Biochemist: Which surface of the target, an ABM domain-containing protein from Alphaproteobacteria, does this 68-residue minibinder cover?

Target: MTAFNAVRFKVKLGREDDFLEAHRAAVADWPGLRHANMIKTGEGTYCIIAEWESLEAMAVARPQMIATLDSFRDTLETLDNGGVTDPVSGTVVLALK

Starting binder: ESMSSMQRIVAELREEVAPEALEEALQQLIDAMGNIDQSGKDGAYEIVLTFIDKDGNLVTKTFEFYND

The predicted pose of the binder on its target:
Amino acid sequence: MTAFNAVRFKVKLGREDDFLEAHRAAVADWPGLRHANMIKTGEGTYCIIAEWESLEAMAVARPQMIATLDSFRDTLETLDNGGVTDPVSGTVVLALK
Amino acid sequence: ESMSSMQRIVAELREEVAPEALEEALQQLIDAMGNIDQSGKDGAYEIVLTFIDKDGNLVTKTFEFYND
């Protein structure tokens, strides 16, 4: 079953290029990753949205996700939830297009 | 080692969880791991999952995940 995850970030002023470059360097050939896009959601705020072949593929990739996060963690501001990421994940229950 | 702790947990779930319940078990695993990312520290963590096994029994099992 197709699955998605989305992760919101707040990036320190002046660190946006470092933040984006770290993602560009990391997310090339992860098994089961179909698409990944980084969107800008406001001043200094971003969200990566990724489509996966399955929840299994997403779960197996978690160590690579953690390693990638560690590579740019110092570019991030703390969010209202007390961490540097605000993630959501799930399976597609209705495909509208 | 040749297989990450996450690969081992997923393989174990495929072996034990009833086929129709596997997606829910994987969702629990992913949700638990999201919280680990928020803490942002290396170390061993315990993930507790509750699922229906292949015999139809409700099972609670503890897994170790290494955030390293």
């Amino acid at each position: 079953m197709t699955a998605f995850n989305a992760v919101r970030f707040k990036v320190k002023l002046g660190r946006e290029d470092d933040f984006l470059e770290a993602h560009r360097a990391a997310v090339a050939d992860w098994p089961g990753l179909r698409h990944a896009n980084m969107i800008k959601t406001g001043e200094g705020t971003y969200c990566i949205i990724a489509e996966w072949e399955s929840l299994e593929a997403m779960a197996v990739a978690r160590p690579q996700m953690i390693a990638t996060l560690d590579s740019f963690r110092d570019t991030l501001e703390t969010l209202d939830n007390g961490g540097v990421t605000d993630p959501v994940s799930g399976t597609v229950v209705l495909a509208l297009k | 080692e040749s297989m990450s702790s996450m690969q081992r947990i997923v393989a174990e779930l495929r072996e034990e969880v009833a086929p129709e319940a596997l997606e829910e078990a994987l969702q629990q695993l992913i949700d638990a791991m999201g919280n680990i990312d928020q803490s942002g520290k290396d170390g061993a963590y315990e993930i507790v999952l509750t699922f229906i096994d292949k015999d139809g029994n409700l099972v609670t099992k503890t897994f170790e995940f290494y955030n390293d």

Structural biologist: Mainly a helical stretch from target Leu55 to Arg73, plus strand residues Pro87 to Thr91. All structures and binding changes here are computed, not measured.

Biochemist: The first trial mutates binder Gly34 to Asp. Is binding tighter or looser?

Structural biologist: Tighter, the prediction says. In the binder's second helix, glycine hardly reaches target Arg62, whereas aspartate forms a salt bridge with it and rests against target Pro87. That charge pairing probably explains the gain. This becomes the parent sequence, the best so far, on which trials build until something beats it.

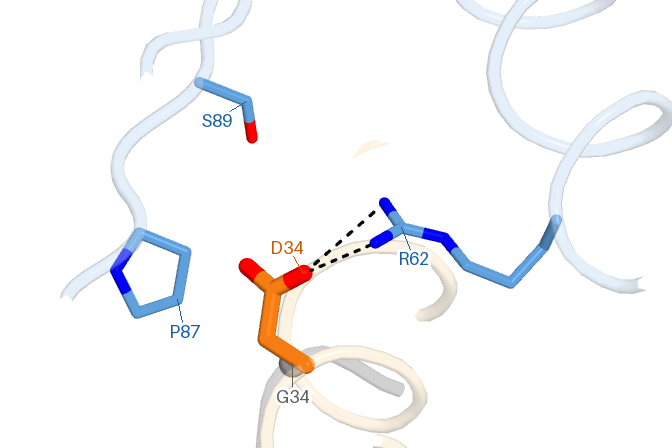
Binder Gly34 to Asp, with the old residue gray, the new orange, and target Arg62, Pro87 and Ser89 blue. These views use one predicted model apiece and draw its polar contacts as dashes; some don't hold up in repeat predictions, and the text doesn't count them.

Biochemist: Do Gln7 to Phe, Glu23 to Ser and Asp34 to Gln enhance or reduce affinity?

Structural biologist: They are expected to reduce it. Position 7 still touches target Val60, but serine gives up target Met1 and Thr91, and neutral Gln34 loses the salt bridge. Either loss could matter.

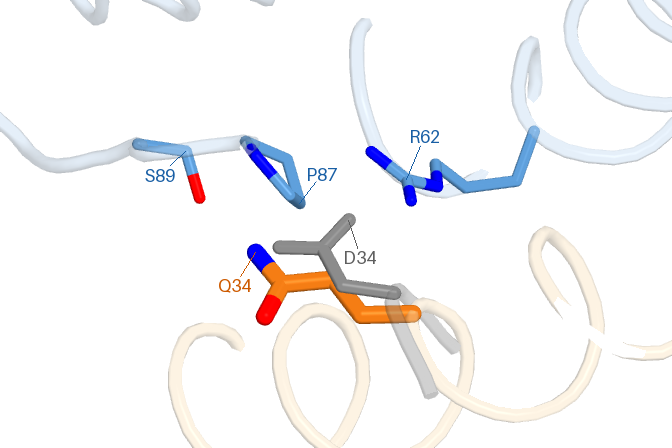
Binder Asp34 to Gln, near target Arg62, Pro87 and Ser89.

Biochemist: Do Glu23 to Asp, Ala32 to Lys and Gln38 to Pro make a stronger binder?

Structural biologist: Yes, much stronger by prediction, and all three carry forward. In the binder's loop, Pro38 trades hydrogen bonds for nonpolar contact with target Ile66, while Asp37 switches its salt bridge from target Arg62 to Arg73. Binder Asp23 meets target Leu55, and Lys32 has no steady partner. Proline may settle the loop, but its share isn't isolated.

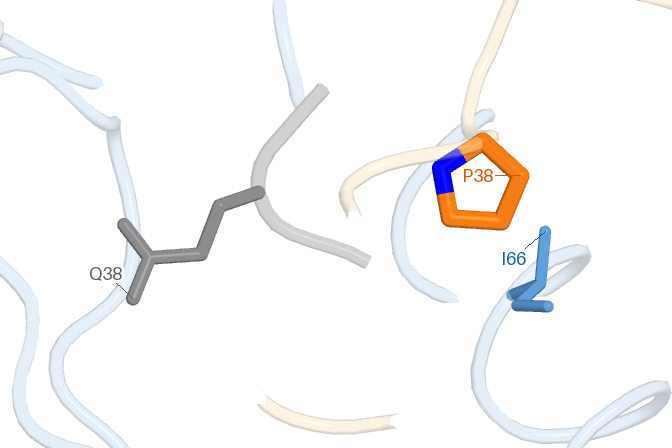
Binder Gln38 to Pro beside target Ile66, with the old binder overlaid on the new pose.

Biochemist: With Met6 to Trp, Asp34 to Thr and Ser39 to Arg, is binding tighter or looser?

Structural biologist: Far looser, as modelled. Threonine loses the bridge to target Arg62, and the new arginine pairs with target Asp70 but approaches positive Arg73. Tryptophan hydrogen-bonds to target Ala59's backbone, yet its bulk may displace the first helix, since binder Val10 loses its contacts.

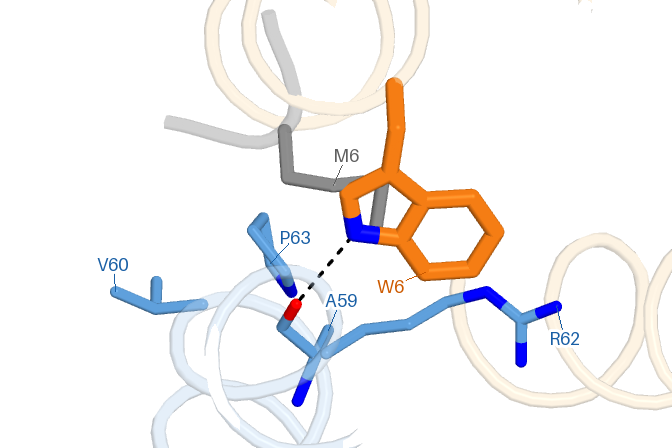
Binder Met6 to Trp, with target Ala59, Val60, Arg62 and Pro63.

Biochemist: Should Met33 to Ala with Phe65 to Tyr raise or lower affinity?

Structural biologist: The pair is expected to raise it, and both stay. Binder Ala33 hydrogen-bonds to target Arg62 through its backbone. On the second strand, Tyr65 leaves target Ile66 and bonds to that same arginine. A smaller side chain and an added hydroxyl plausibly accommodate it better.

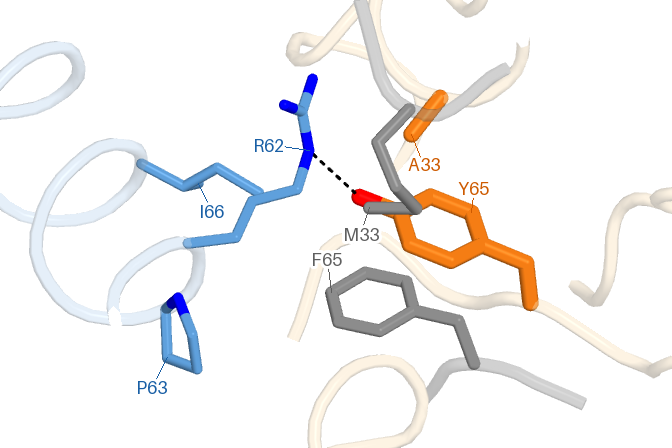
Binder Met33 to Ala and Phe65 to Tyr, with target Arg62, Pro63 and Ile66.

Biochemist: Is Asp34 to Phe with Pro38 to Leu stronger than the parent sequence?

Structural biologist: No, it is predicted to be much weaker. Phenylalanine lies against target Arg62 without balancing its charge, and binder Ala33 loses hold of that arginine. Position 38 shifts from target Leu69 to Pro87.

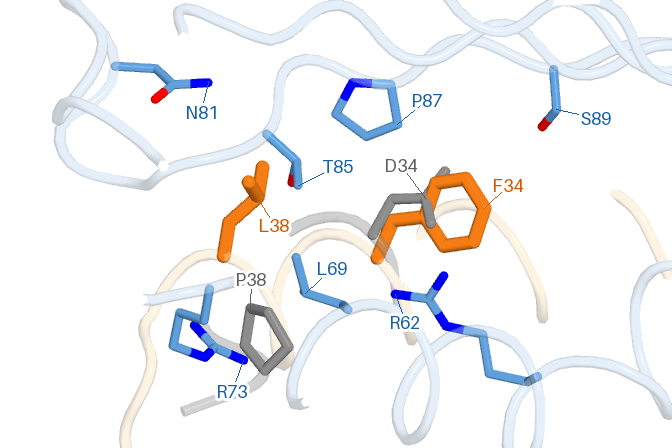
Binder Asp34 to Phe and Pro38 to Leu, with target Arg62, Leu69 and Pro87.

Biochemist: Do Asp34 to Tyr, Pro38 to Ser and Thr62 to Tyr tighten or loosen binding?

Structural biologist: They loosen predicted binding greatly. Binder Tyr34 gains a hydrogen bond to target Asn5, apparently a poor exchange for the salt bridge and binder Ala33's contacts. Serine only grazes target Thr85, and the binder's position 62 has no steady contact either way.

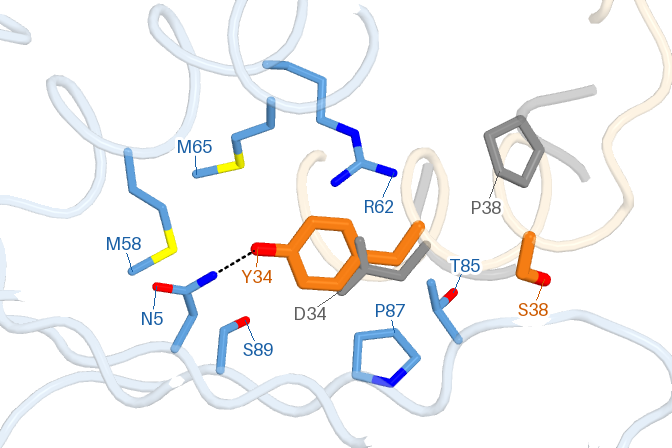
Binder Asp34 to Tyr and Pro38 to Ser, with target Asn5, Arg62, Thr85 and Pro87.

Biochemist: Are Ser39 to Asn, Lys41 to Arg and Tyr65 to Arg affinity-enhancing or reducing?

Structural biologist: Expected to be reducing. Asparagine adds hydrogen bonds, but loop position 41 loses its salt bridge to target Asp70 and sits by Arg73. Position 65 swaps its hydrogen bond to target Arg62 for a like charge. Repulsion is a likely cause.

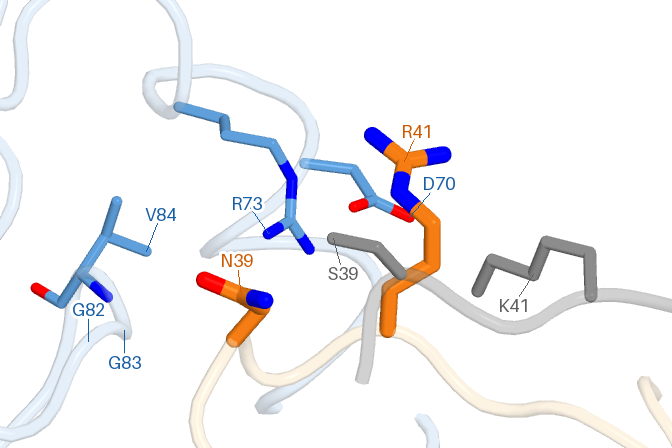
Binder Ser39 to Asn and Lys41 to Arg near target Asp70, Arg73 and Val84, with the old binder overlaid on the new pose.

Biochemist: Is the trial with Gln7 to Glu, Asp34 to Gly and Pro38 to Leu stronger?

Structural biologist: No, far weaker in the prediction. Target Arg62 loses its bonds to binder positions 33 and 34, leucine leaves target Leu69, and glutamate drops a hydrogen bond to target Val60's backbone. These effects can't be separated here.

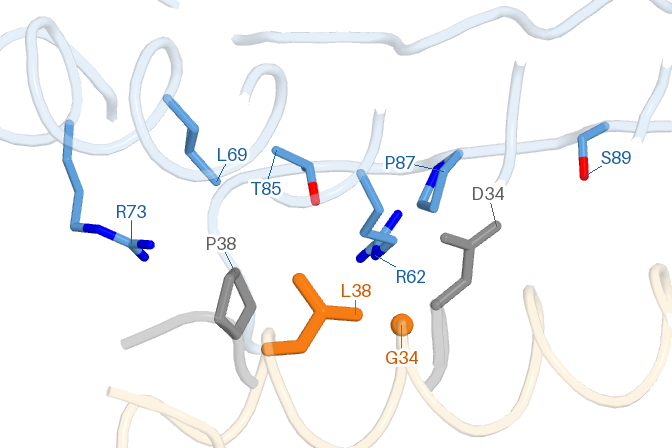
Binder Pro38 to Leu and Asp34 to Gly, with target Arg62, Leu69, Thr85 and Pro87.

Biochemist: What about Ala21 to Ser, Gly40 to Asp and Tyr66 to Arg: tighter or looser?

Structural biologist: Tighter, as computed, so they join the parent sequence. None touches the target steadily. Binder Ile30 picks up target Met58 and Pro38 regains target Ile66, but other contacts lapse, leaving no clear explanation.

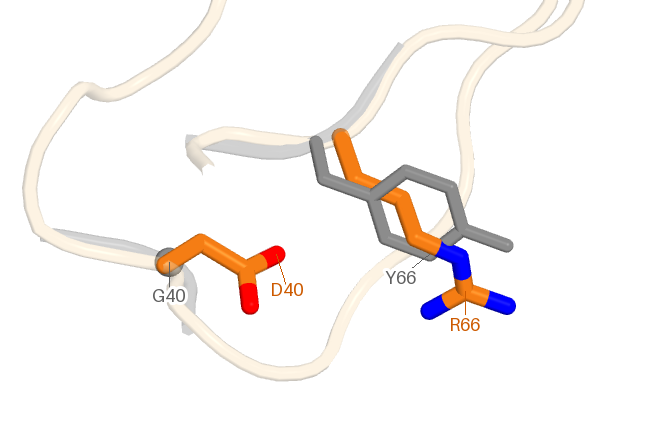
Binder Gly40 to Asp and Tyr66 to Arg, with no target residue near enough to draw.

Biochemist: Does Gln7 to Gly alone enhance or reduce affinity?

Structural biologist: A large reduction is expected, and the binder can no longer be placed reliably. Glycine removes the side chain touching target Val60 and may destabilize the first helix.

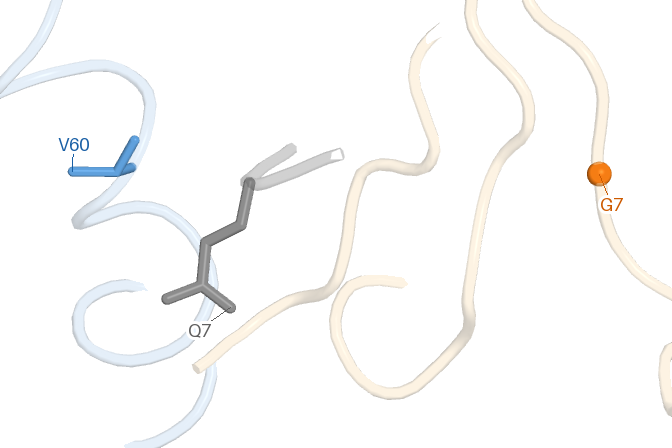
Binder Gln7 to Gly near target Val60, with the variant overlaid on the earlier pose.

Biochemist: Do Gln7 to Ile, Ala33 to Leu and Asp68 to Glu strengthen binding?

Structural biologist: No, predicted binding is much weaker. Leucine might crowd target Arg62, but the modelled arrangement is too uncertain for contacts to explain the result.

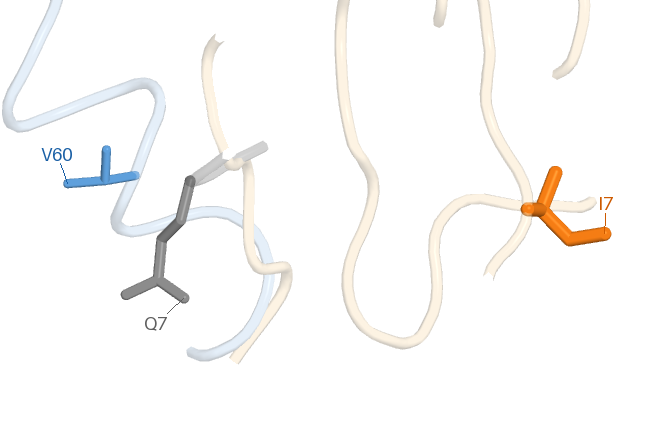
Binder Gln7 to Ile near target Val60, with the variant overlaid on the earlier pose.

Biochemist: Is binding tighter or looser with Gln7 to Glu, Ser39 to Pro and Lys41 to Glu?

Structural biologist: Much looser, as modelled. Position 7 keeps target Val60, but reversing the charge at 41 removes the bridge to target Asp70. Binder Pro38 also loses target Ile66 and Leu69, perhaps because a second proline reshapes the loop.

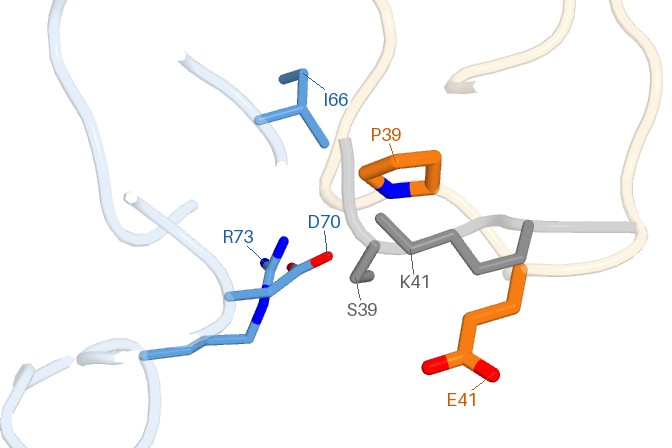
Binder Lys41 to Glu and Ser39 to Pro, with target Ile66, Asp70 and Arg73.

Biochemist: Should Asp23 to His, Leu26 to Met and Asp31 to Thr raise or lower affinity?

Structural biologist: These second-helix mutations are expected to lower it sharply. Histidine leaves target Leu55 for Met1 and Thr91, methionine keeps leucine's partners, and threonine has none. The harm may be indirect: binder Gln27 loses its hydrogen bonds to target Ser89, and binder Asp34 its salt bridge.

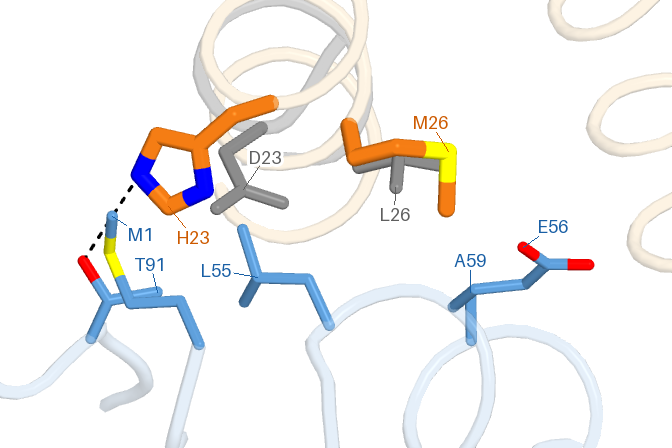
Binder Asp23 to His and Leu26 to Met, with target Met1, Leu55, Glu56 and Thr91.

Biochemist: Do Ser4 to Thr, Gln7 to Glu and Glu12 to Ala give a stronger binder?

Structural biologist: Yes, stronger by prediction, and they are kept. Threonine, with its extra methyl, settles against target Pro63, while binder Ile36 gains a backbone hydrogen bond to target Arg62. Glutamate retains target Val60, and alanine has no steady contact. So the earlier setbacks involving Glu7 may stem from the accompanying mutations.

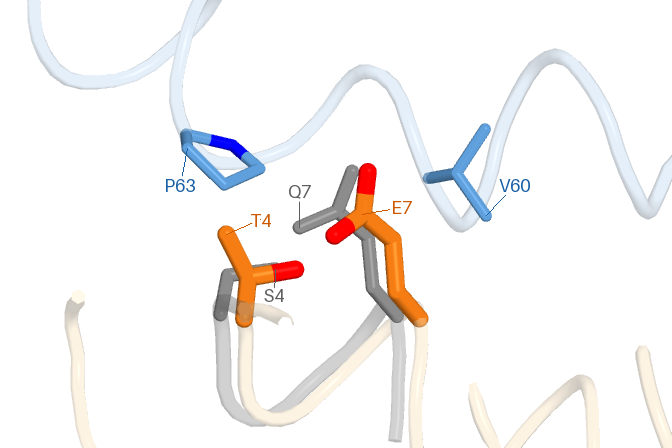
Binder Gln7 to Glu and Ser4 to Thr, with target Val60 and Pro63.

Biochemist: Does Arg14 to Lys with Asp23 to Tyr bind more tightly or more loosely?

Structural biologist: More loosely, the model predicts. On the first helix, the shorter lysine loses arginine's salt bridge to target Glu56. Tyrosine exchanges target Leu55 and Thr91 for Met1. Both could contribute.

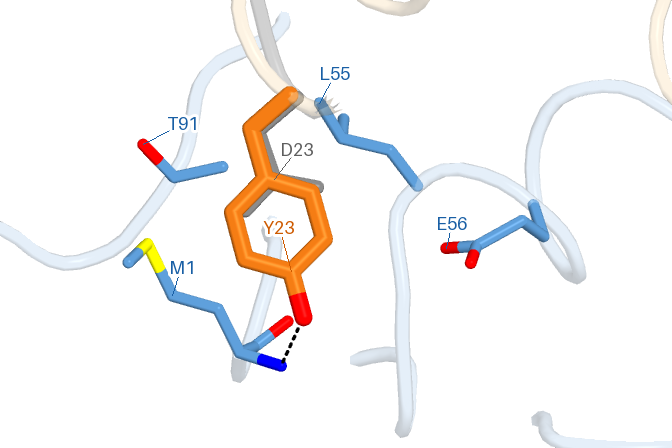
Binder Asp23 to Tyr, with target Met1, Leu55, Glu56 and Thr91.

Biochemist: Which design is best overall?

Structural biologist: The parent sequence that gains Thr4, Glu7 and Ala12. It has a confidently modelled interface and is predicted to bind far better than the start.

Its sequence: ESMTSMERIVAALREEVAPESLDEALQQLIDKADNIDPSDKDGAYEIVLTFIDKDGNLVTKTFEYRND

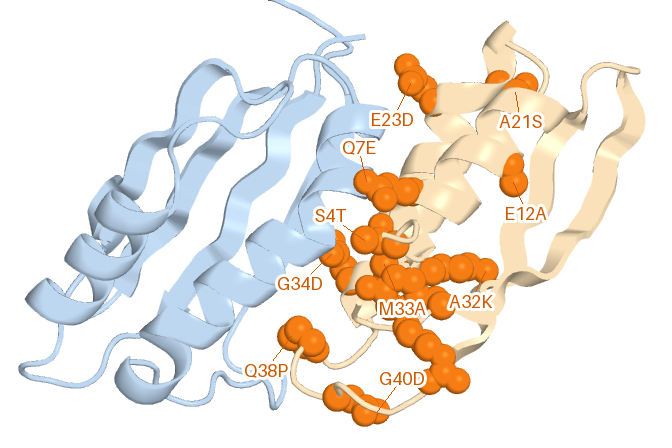
The final complex, with the target pale blue, the binder pale orange and side chains differing from the start as orange spheres.

Biochemist: What does this target want from a binder?

Structural biologist: The predictions favor surrounding target Arg62 with a carboxylate at binder position 34, a tyrosine at 65 and backbone hydrogen bonds from Ala33 and Ile36. Only Asp34's benefit is isolated. They also favor nonpolar binder side chains at 6, 10, 26 and 30 against the target's helical face, and Pro38 against target Ile66 and Leu69. Around these, binder Arg14, Gln27 and Lys41 pair with target Glu56, Ser89 and Asp70, respectively.

They disfavor glycine at binder position 7. Judging from combined mutations, they also disfavor replacing Asp34 or Pro38, aromatic rings at 23, glutamate at 41, and new arginines beside target Arg62 or Arg73.